Mutating a minibinder against a GCN5-related N-acetyltransferase

The binder covered a patch made up of a target helix, the loop that follows it, a neighbouring strand and loop, and a short stretch near the N-terminus. The target was a GCN5-related N-acetyltransferase from Candidatus Gottesmanbacteria, possibly a single domain of the protein, and the binder was a helical miniprotein of 67 residues. All structures and changes in binding described here were computed, and none was checked by measurement.

Target sequence: MEIRKAELSDIPELTTLGEKLIRYHEKLDRDYYQIKQEFHRYYETFLKEQLVNQHVYFLIAEENNRIIGFNISYLKPLFSWFVISTVGHISFIYVDDNFRGKKVGKKLIEQTVSWFREKGVKYIETFVDENNFPGKNAWKSYGFKEFKKYLRFDF

Starting binder: NPDPYSEDGIQLRNLRESGRLARRRARRADPATRSVARRFEADPRGALADGGLTEEELQTLYDLLNQ

Here is the predicted structure of the unmutated complex.
Amino acid sequence: MEIRKAELSDIPELTTLGEKLIRYHEKLDRDYYQIKQEFHRYYETFLKEQLVNQHVYFLIAEENNRIIGFNISYLKPLFSWFVISTVGHISFIYVDDNFRGKKVGKKLIEQTVSWFREKGVKYIETFVDENNFPGKNAWKSYGFKEFKKYLRFDF
Amino acid sequence: NPDPYSEDGIQLRNLRESGRLARRRARRADPATRSVARRFEADPRGALADGGLTEEELQTLYDLLNQ
Repeated sequence: MEIRKAELSDIPELTTLGEKLIRYHEKLDRDYYQIKQEFHRYYETFLKEQLVNQHVYFLIAEENNRIIGFNISYLKPLFSWFVISTVGHISFIYVDDNFRGKKVGKKLIEQTVSWFREKGVKYIETFVDENNFPGKNAWKSYGFKEFKKYLRFDF
Repeated sequence: NPDPYSEDGIQLRNLRESGRLARRRARRADPATRSVARRFEADPRGALADGGLTEEELQTLYDLLNQ
């Protein structure tokens, strides 16, 4: 297994994997995560944005010329009046089901944490859905803890 | 009007900063490379959408910004 920065040529495979990640979340909340018919076009543009954004860290894990995991993270500004004005934020993490238990996610997160440390941030944030118990357990195993809640009103 | 602290608004701000960097790095490059950087800086999302930069131009932009 090799971890490297994502490249433009990875976009088609990453788009397929991105859809798998969203389909997983669709099982958690079907209507909230319902995607458009044109999803691949929108997601490919999003990936291009990530790959040319200097505040983004975009890693892939590769095995036998296939992407088995990826991580997209970025430097997130806070309100300018706080002493801590920038934190790390992890937007996406994906690990192939066939590679679970092989520490792919842990290795991606370790390298991402090292990058954030080099950037001098004090905190790294992420979101995990309330009913995503495997995801919550994984983040806890990486050393993350809950620090605030995100609330939604449904009509 | 994206919220400046929403993930989308943050990404747009960071793309604008990346556009300024692309222009700085392209300053002594060939005319085609300078044109790519100018077009990205002027409208980052338009440049990256369908009908914007060609694949070759996008590779040029990627190379400017990833080293």

At the start, the binder's first helix ran across target Glu49, Asn53, Gln54 and His55 and reached Tyr74 and Pro77. Binder Phe40, Leu48, Leu61 and Leu65 gathered around target Val52, and the fourth helix extended to target Leu8. Each variant was built on the running best and compared with it.

N14Q, in the first helix, was predicted to strengthen binding. Asn14 had packed against target His55. Gln14 kept that contact and added hydrogen bonds to target Asn53 and the backbone of Leu75, probably because the extra methylene brought its amide within reach. Binder Gln11 gave up its own bond to Asn53, and Ile10 moved off target Tyr74. The mutation was carried forward.

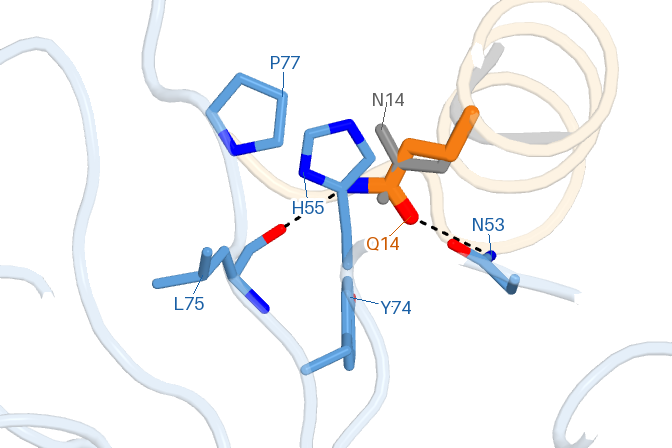
N14Q near target Asn53, His55 and Leu75, with the old side chain in gray, the new one in orange and target residues in blue. Here and below, any dashes link polar atoms that lie close in one sampled model; the description keeps to bonds found in a majority of the models.

S18H, F40E and A49S together sharply reduced predicted binding, and the binder could no longer be placed reliably on the target. Ser18 had hydrogen-bonded to the backbone of target Val52 and Gln54, Phe40 had packed against Val52, and Ala49 had only grazed target Thr45. A bulky ring in the serine's place or a charge beside the valine could each have been disruptive, but their effects were not separated.

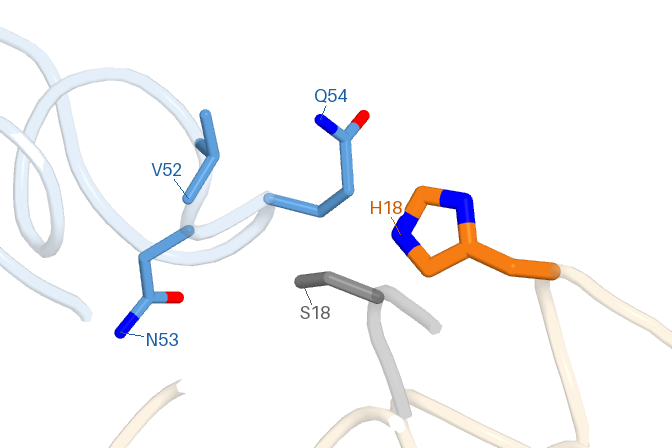
S18H near target Val52, Asn53 and Gln54, with the variant laid onto the earlier design's pose.

With L15Q, predicted binding fell steeply. Leu15, in the first helix, had rested against target Glu49, Val52 and Asn53. The glutamine replaced that packing with a hydrogen bond to the Glu49 backbone, the binder shifted, and Ser18 stopped packing against target Gln54. The new bond was apparently a poor exchange for a fitted nonpolar side chain.

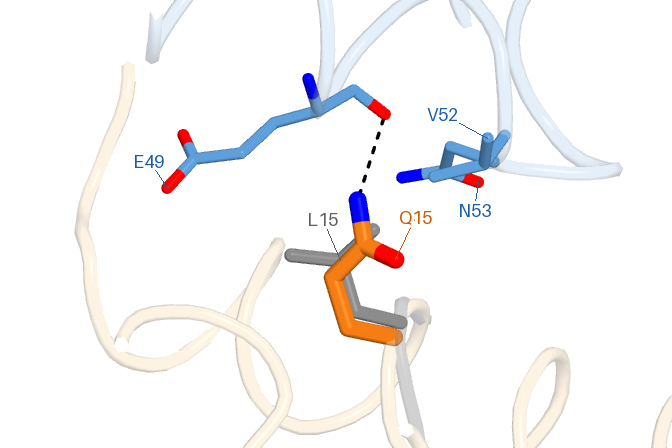
L15Q beside target Glu49, Val52 and Asn53.

Q11M improved predicted binding. Gln11, in the first helix, had by then been hydrogen-bonded to target Gln50, whereas Met11 only brushed Glu49, Gln50 and Asn53. Elsewhere, binder Asn66 gained a hydrogen bond to target Lys5, and Leu65 lost its packing and backbone hydrogen bond with target Gln54. Methionine may have been easier to shield from water than an amide, though such light contacts did not clearly explain the gain. The running best now carried N14Q and Q11M.

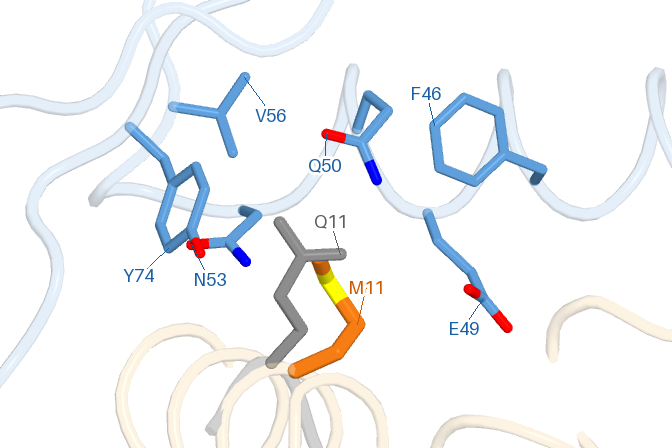
Q11M with target Phe46, Glu49, Gln50, Asn53, Val56 and Tyr74.

I10M, one residue earlier, was predicted to weaken binding. Ile10 had packed against target Pro77, and Met10 reached both Pro77 and Tyr74, while binder Leu65 regained its contacts with target Gln54. The added contacts did not account for the loss, although a more flexible side chain may have cost more to hold in place.

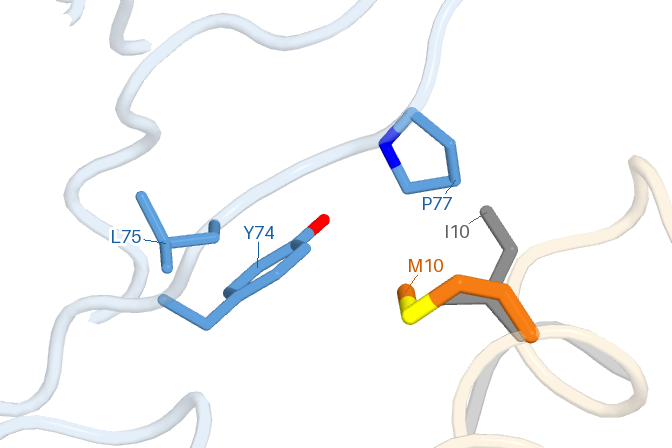
I10M beside target Tyr74, Leu75 and Pro77.

L15Q, this time on the background containing Met11, greatly reduced predicted binding. Leucine had packed against target Glu49 and Asn53, but glutamine made only glancing contact with Glu49. Binder Asn66 also lost its bond to target Lys5, and new contacts from Glu17 to target His55 and from Leu65 to Gln54 did not compensate. Both backgrounds thus suggested a need for nonpolar packing at position 15.

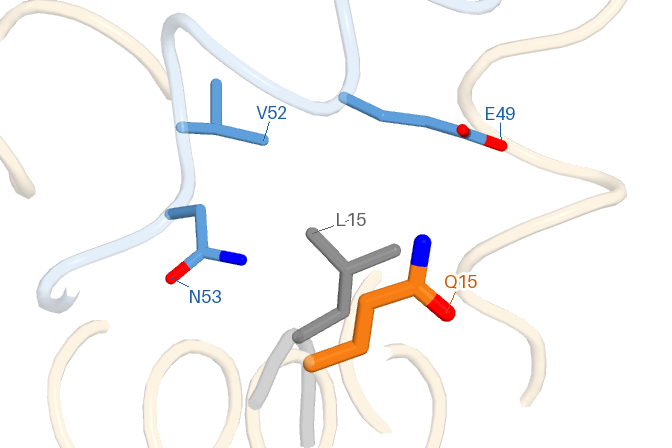
L15Q on the Met11 background, with target Glu49, Val52 and Asn53.

L61M, in the fourth helix, left predicted binding essentially unchanged. Leu61 had packed against target Val52, which Met61 touched only lightly. The backbone of binder Glu17 gained a hydrogen bond to target Gln54, and Asn66 lost its bond to the target Leu51 backbone. Other nonpolar residues around Val52 may have made a looser fit tolerable. Leu61 was retained.

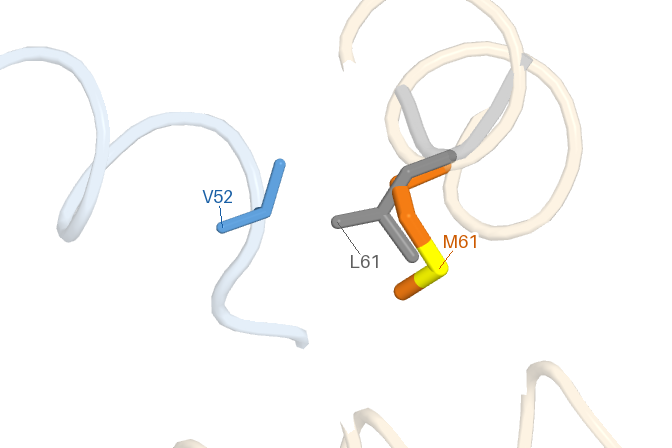
L61M next to target Val52.

Q59L, in the same helix, was predicted to weaken binding substantially. Both glutamine and leucine packed against target Leu8, and binder Leu65 regained its contacts with target Gln54, so the contacts offered no explanation. A nonpolar neighbour on the target was evidently not enough to make leucine the preferred residue.

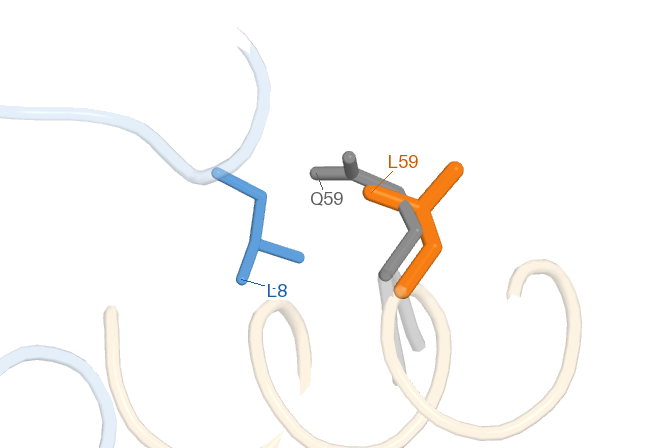
Q59L next to target Leu8.

Predicted binding was about the same after R13W. Arg13, in the first helix, had skimmed target Pro77, and the tryptophan did no more, although binder Pro4 came to pack against target Leu78 and Phe79. The position seemed too peripheral for a large aromatic ring to be useful, and Arg13 stayed.

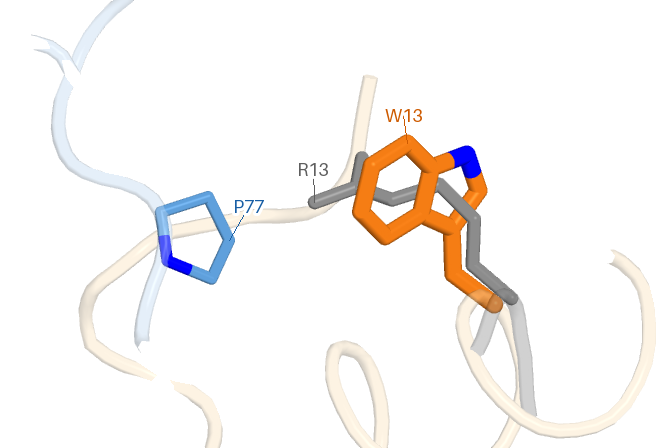
R13W near target Pro77.

E17Q also made no appreciable difference to predicted binding. Both side chains hydrogen-bonded to target His55 from the first helix, which suggested that this interaction needed a polar partner but not a negative charge. The running best kept Glu17.

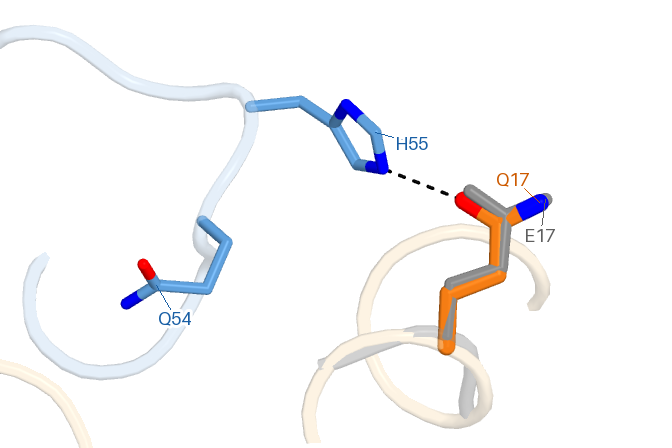
E17Q beside target Gln54 and His55.

L48W, in the third helix, caused a large drop in predicted binding. Leu48 had packed against target Lys48, Glu49 and Val52. Tryptophan kept those contacts, reached target Thr45 and hydrogen-bonded to Glu49. The indole may have been too bulky for a space that suited leucine, but the contacts themselves did not reveal the problem.

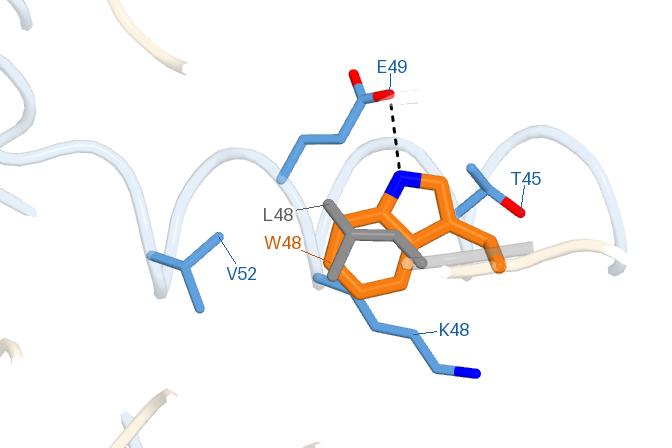
L48W against target Thr45, Lys48, Glu49 and Val52.

A32F reduced predicted binding. Neither alanine nor phenylalanine made lasting contact with the target from this position in the second helix. Binder Asn66 lost its bond to target Lys5, while Leu65 recovered its contacts with target Gln54. The effect was presumably indirect, perhaps through the way the binder's own helices sat together.

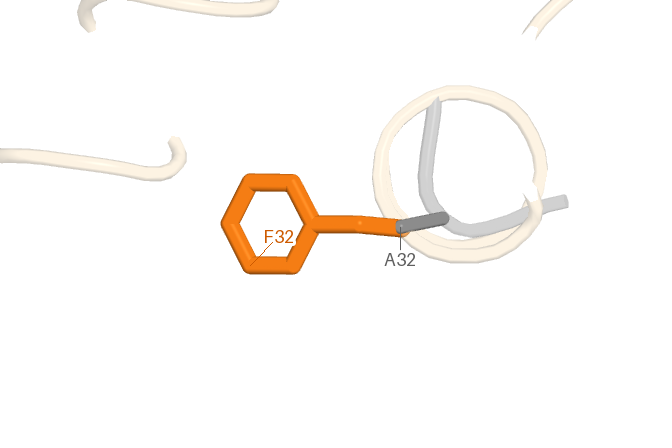
A32F, with no target residue close enough to be drawn.

The combination of Q14R, R45M and L61F was predicted to weaken binding severely. Arg14 kept the contacts with target His55 and the Leu75 backbone but lacked the hydrogen bond to Asn53. Arg45, in the third helix, had formed a salt bridge with target Glu49, which uncharged Met45 merely grazed. Phe61 still packed against target Val52. The binder shifted, its N-terminus gaining contacts with target Leu78 and Phe82, while Leu15, Ser18 and Asn66 lost contacts with target Asn53, Gln54 and Leu51, respectively. The lost polar interactions were plausible causes, but no mutation could be singled out.

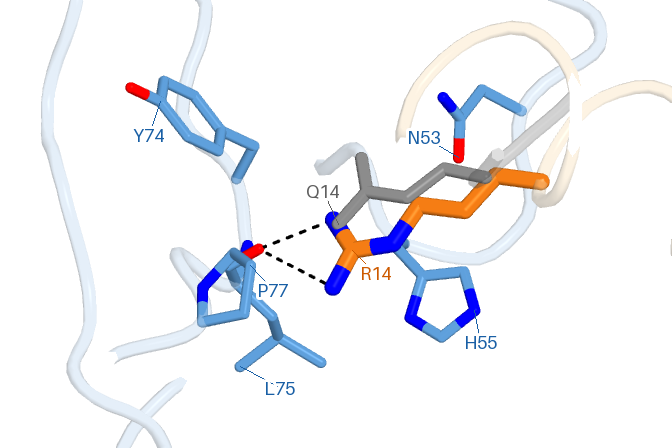
Q14R with target Asn53, His55, Tyr74, Leu75 and Pro77.

P2D, R28N and N66H, all outside the binder's helices, together improved predicted binding. Positions 2 and 28 had no persistent target contact before or after. Asn66 had hydrogen-bonded to target Lys5 and the Leu51 backbone, whereas His66 only brushed those residues. Meanwhile, binder Tyr5 gained packing against target Leu78, and the Glu17 backbone gained a hydrogen bond to target Gln54. The benefit may have come from a subtle resettling of the binder and could not be assigned to one mutation. All three joined the running best.

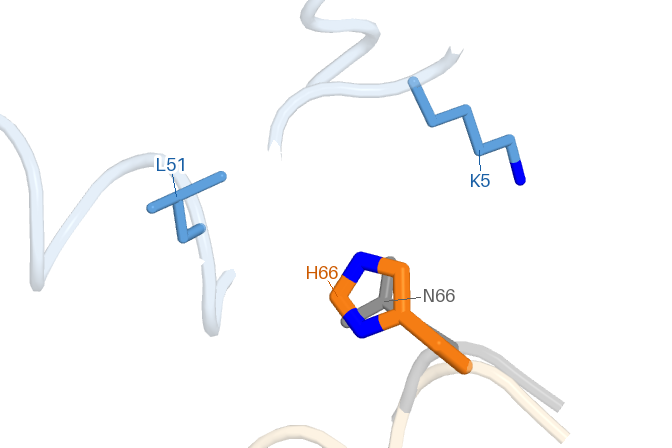
N66H beside target Lys5 and Leu51.

Y5A, in the N-terminal loop, had no clear effect on predicted binding. Tyr5 had packed against target Leu78 and Phe79 and hydrogen-bonded to the Ser80 backbone, and alanine kept none of this. These contacts at the edge of the interface apparently contributed little, possibly because ordering a flexible loop offset their benefit. The running best kept Tyr5.

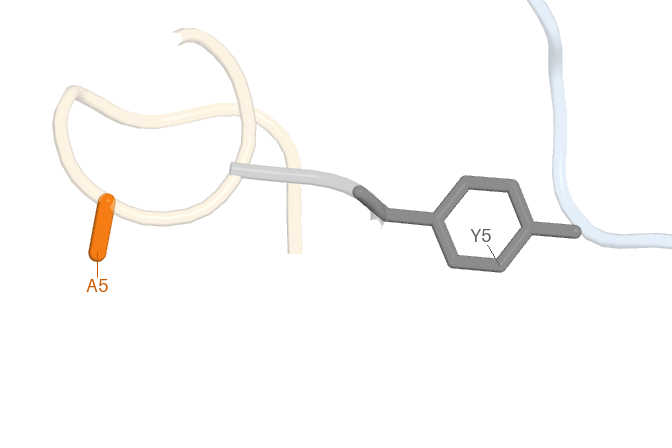
Y5A, with the old binder laid onto the new pose and no target residue close enough to be drawn.

For Y62H, in the fourth helix, predicted binding was reduced. Tyr62 had packed against target Glu7, Leu8 and Leu51 and hydrogen-bonded to the Ala6 backbone. The shorter histidine kept only the packing against the leucines, so the reach of the tyrosine's ring and hydroxyl probably mattered. Binder Leu15 also lost its packing against target Val52 and Asn53, and Glu17 its backbone bond to Gln54, while Ser18 gained a bond to the Val52 backbone and Asp50 met target Arg41.

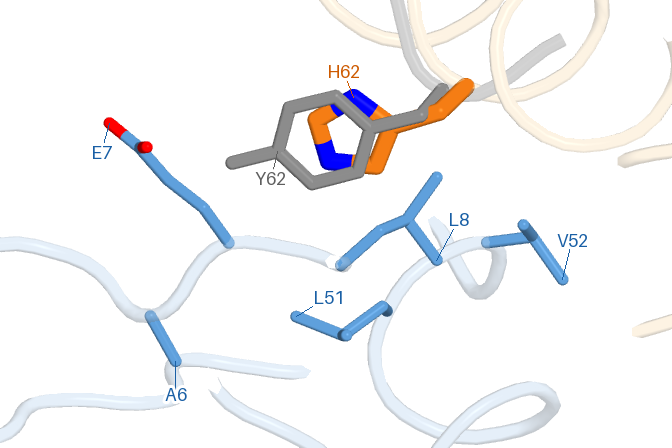
Y62H with target Ala6, Glu7, Leu8, Leu51 and Val52.

M11Q, Q14R and S35D together lowered predicted binding by a wide margin. The restored Gln11 hydrogen-bonded to target Asn53, which methionine had only brushed. Arg14 again lacked the bond to Asn53 while keeping His55 and the Leu75 backbone. Position 35, in the second helix, stayed clear of the target. Leu15, Glu17, Ser18 and Asp50 lost and gained the same contacts as with Y62H. The result fitted a preference for Met11 and Gln14, although arginine at position 14 was never tested alone.

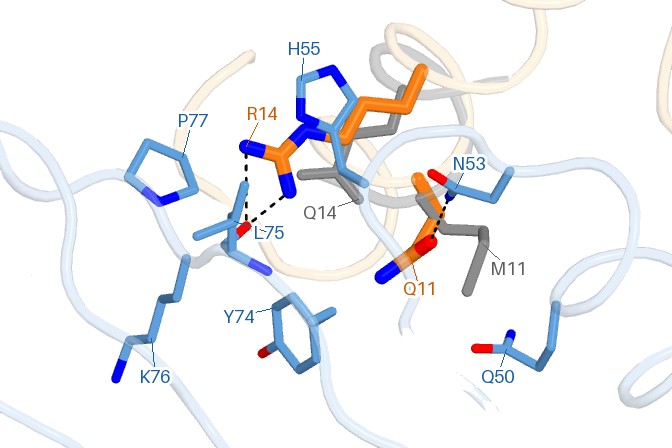
Q14R and M11Q with target Gln50, Asn53, His55, Tyr74, Leu75, Lys76 and Pro77.

The best design overall carried P2D, Q11M, N14Q, R28N and N66H. Its predicted binding was much stronger than that of the starting binder, and its interface was modelled with confidence.

Final binder: NDDPYSEDGIMLRQLRESGRLARRRARNADPATRSVARRFEADPRGALADGGLTEEELQTLYDLLHQ

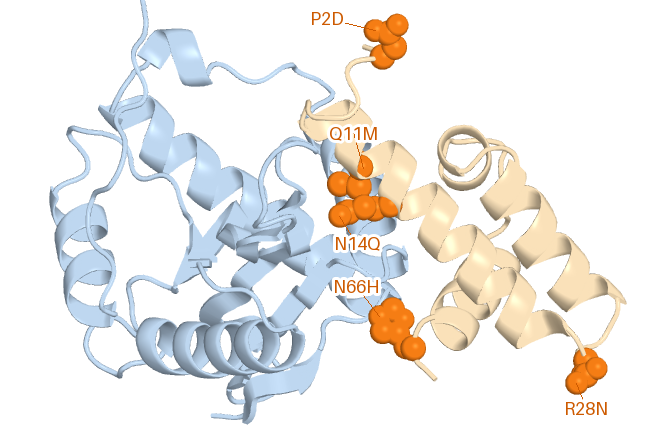
The whole final complex, with the target in pale blue, the binder in pale orange and the side chains that differ from the start as orange spheres.

Overall, the predictions favored nonpolar packing around target Val52, flanked by well-placed polar groups. Leucine was preferred at binder positions 15 and 48, with Phe40, Leu61 and Leu65 completing the cluster and methionine tolerated at 61. Along the first helix, they favored Ile10 against target Pro77, methionine at 11, and a glutamine at 14 long enough to bridge target Asn53 and the Leu75 backbone. Either glutamate or glutamine at 17 served target His55. Near target Leu8, they favored Gln59 and a tyrosine at 62 that could reach the Ala6 backbone. The small, polar Ser18 and the salt bridge from Arg45 to target Glu49 looked worth keeping, though they, like Phe40, were changed only in combinations.

The predictions argued against glutamine at 15, tryptophan at 48 and leucine at 59, less strongly against methionine at 10, phenylalanine at 32 and histidine at 62, and tentatively against arginine at 14. Large aromatic side chains at the peripheral positions 5 and 13 offered little, and additional contacts alone were no guarantee of better predicted binding.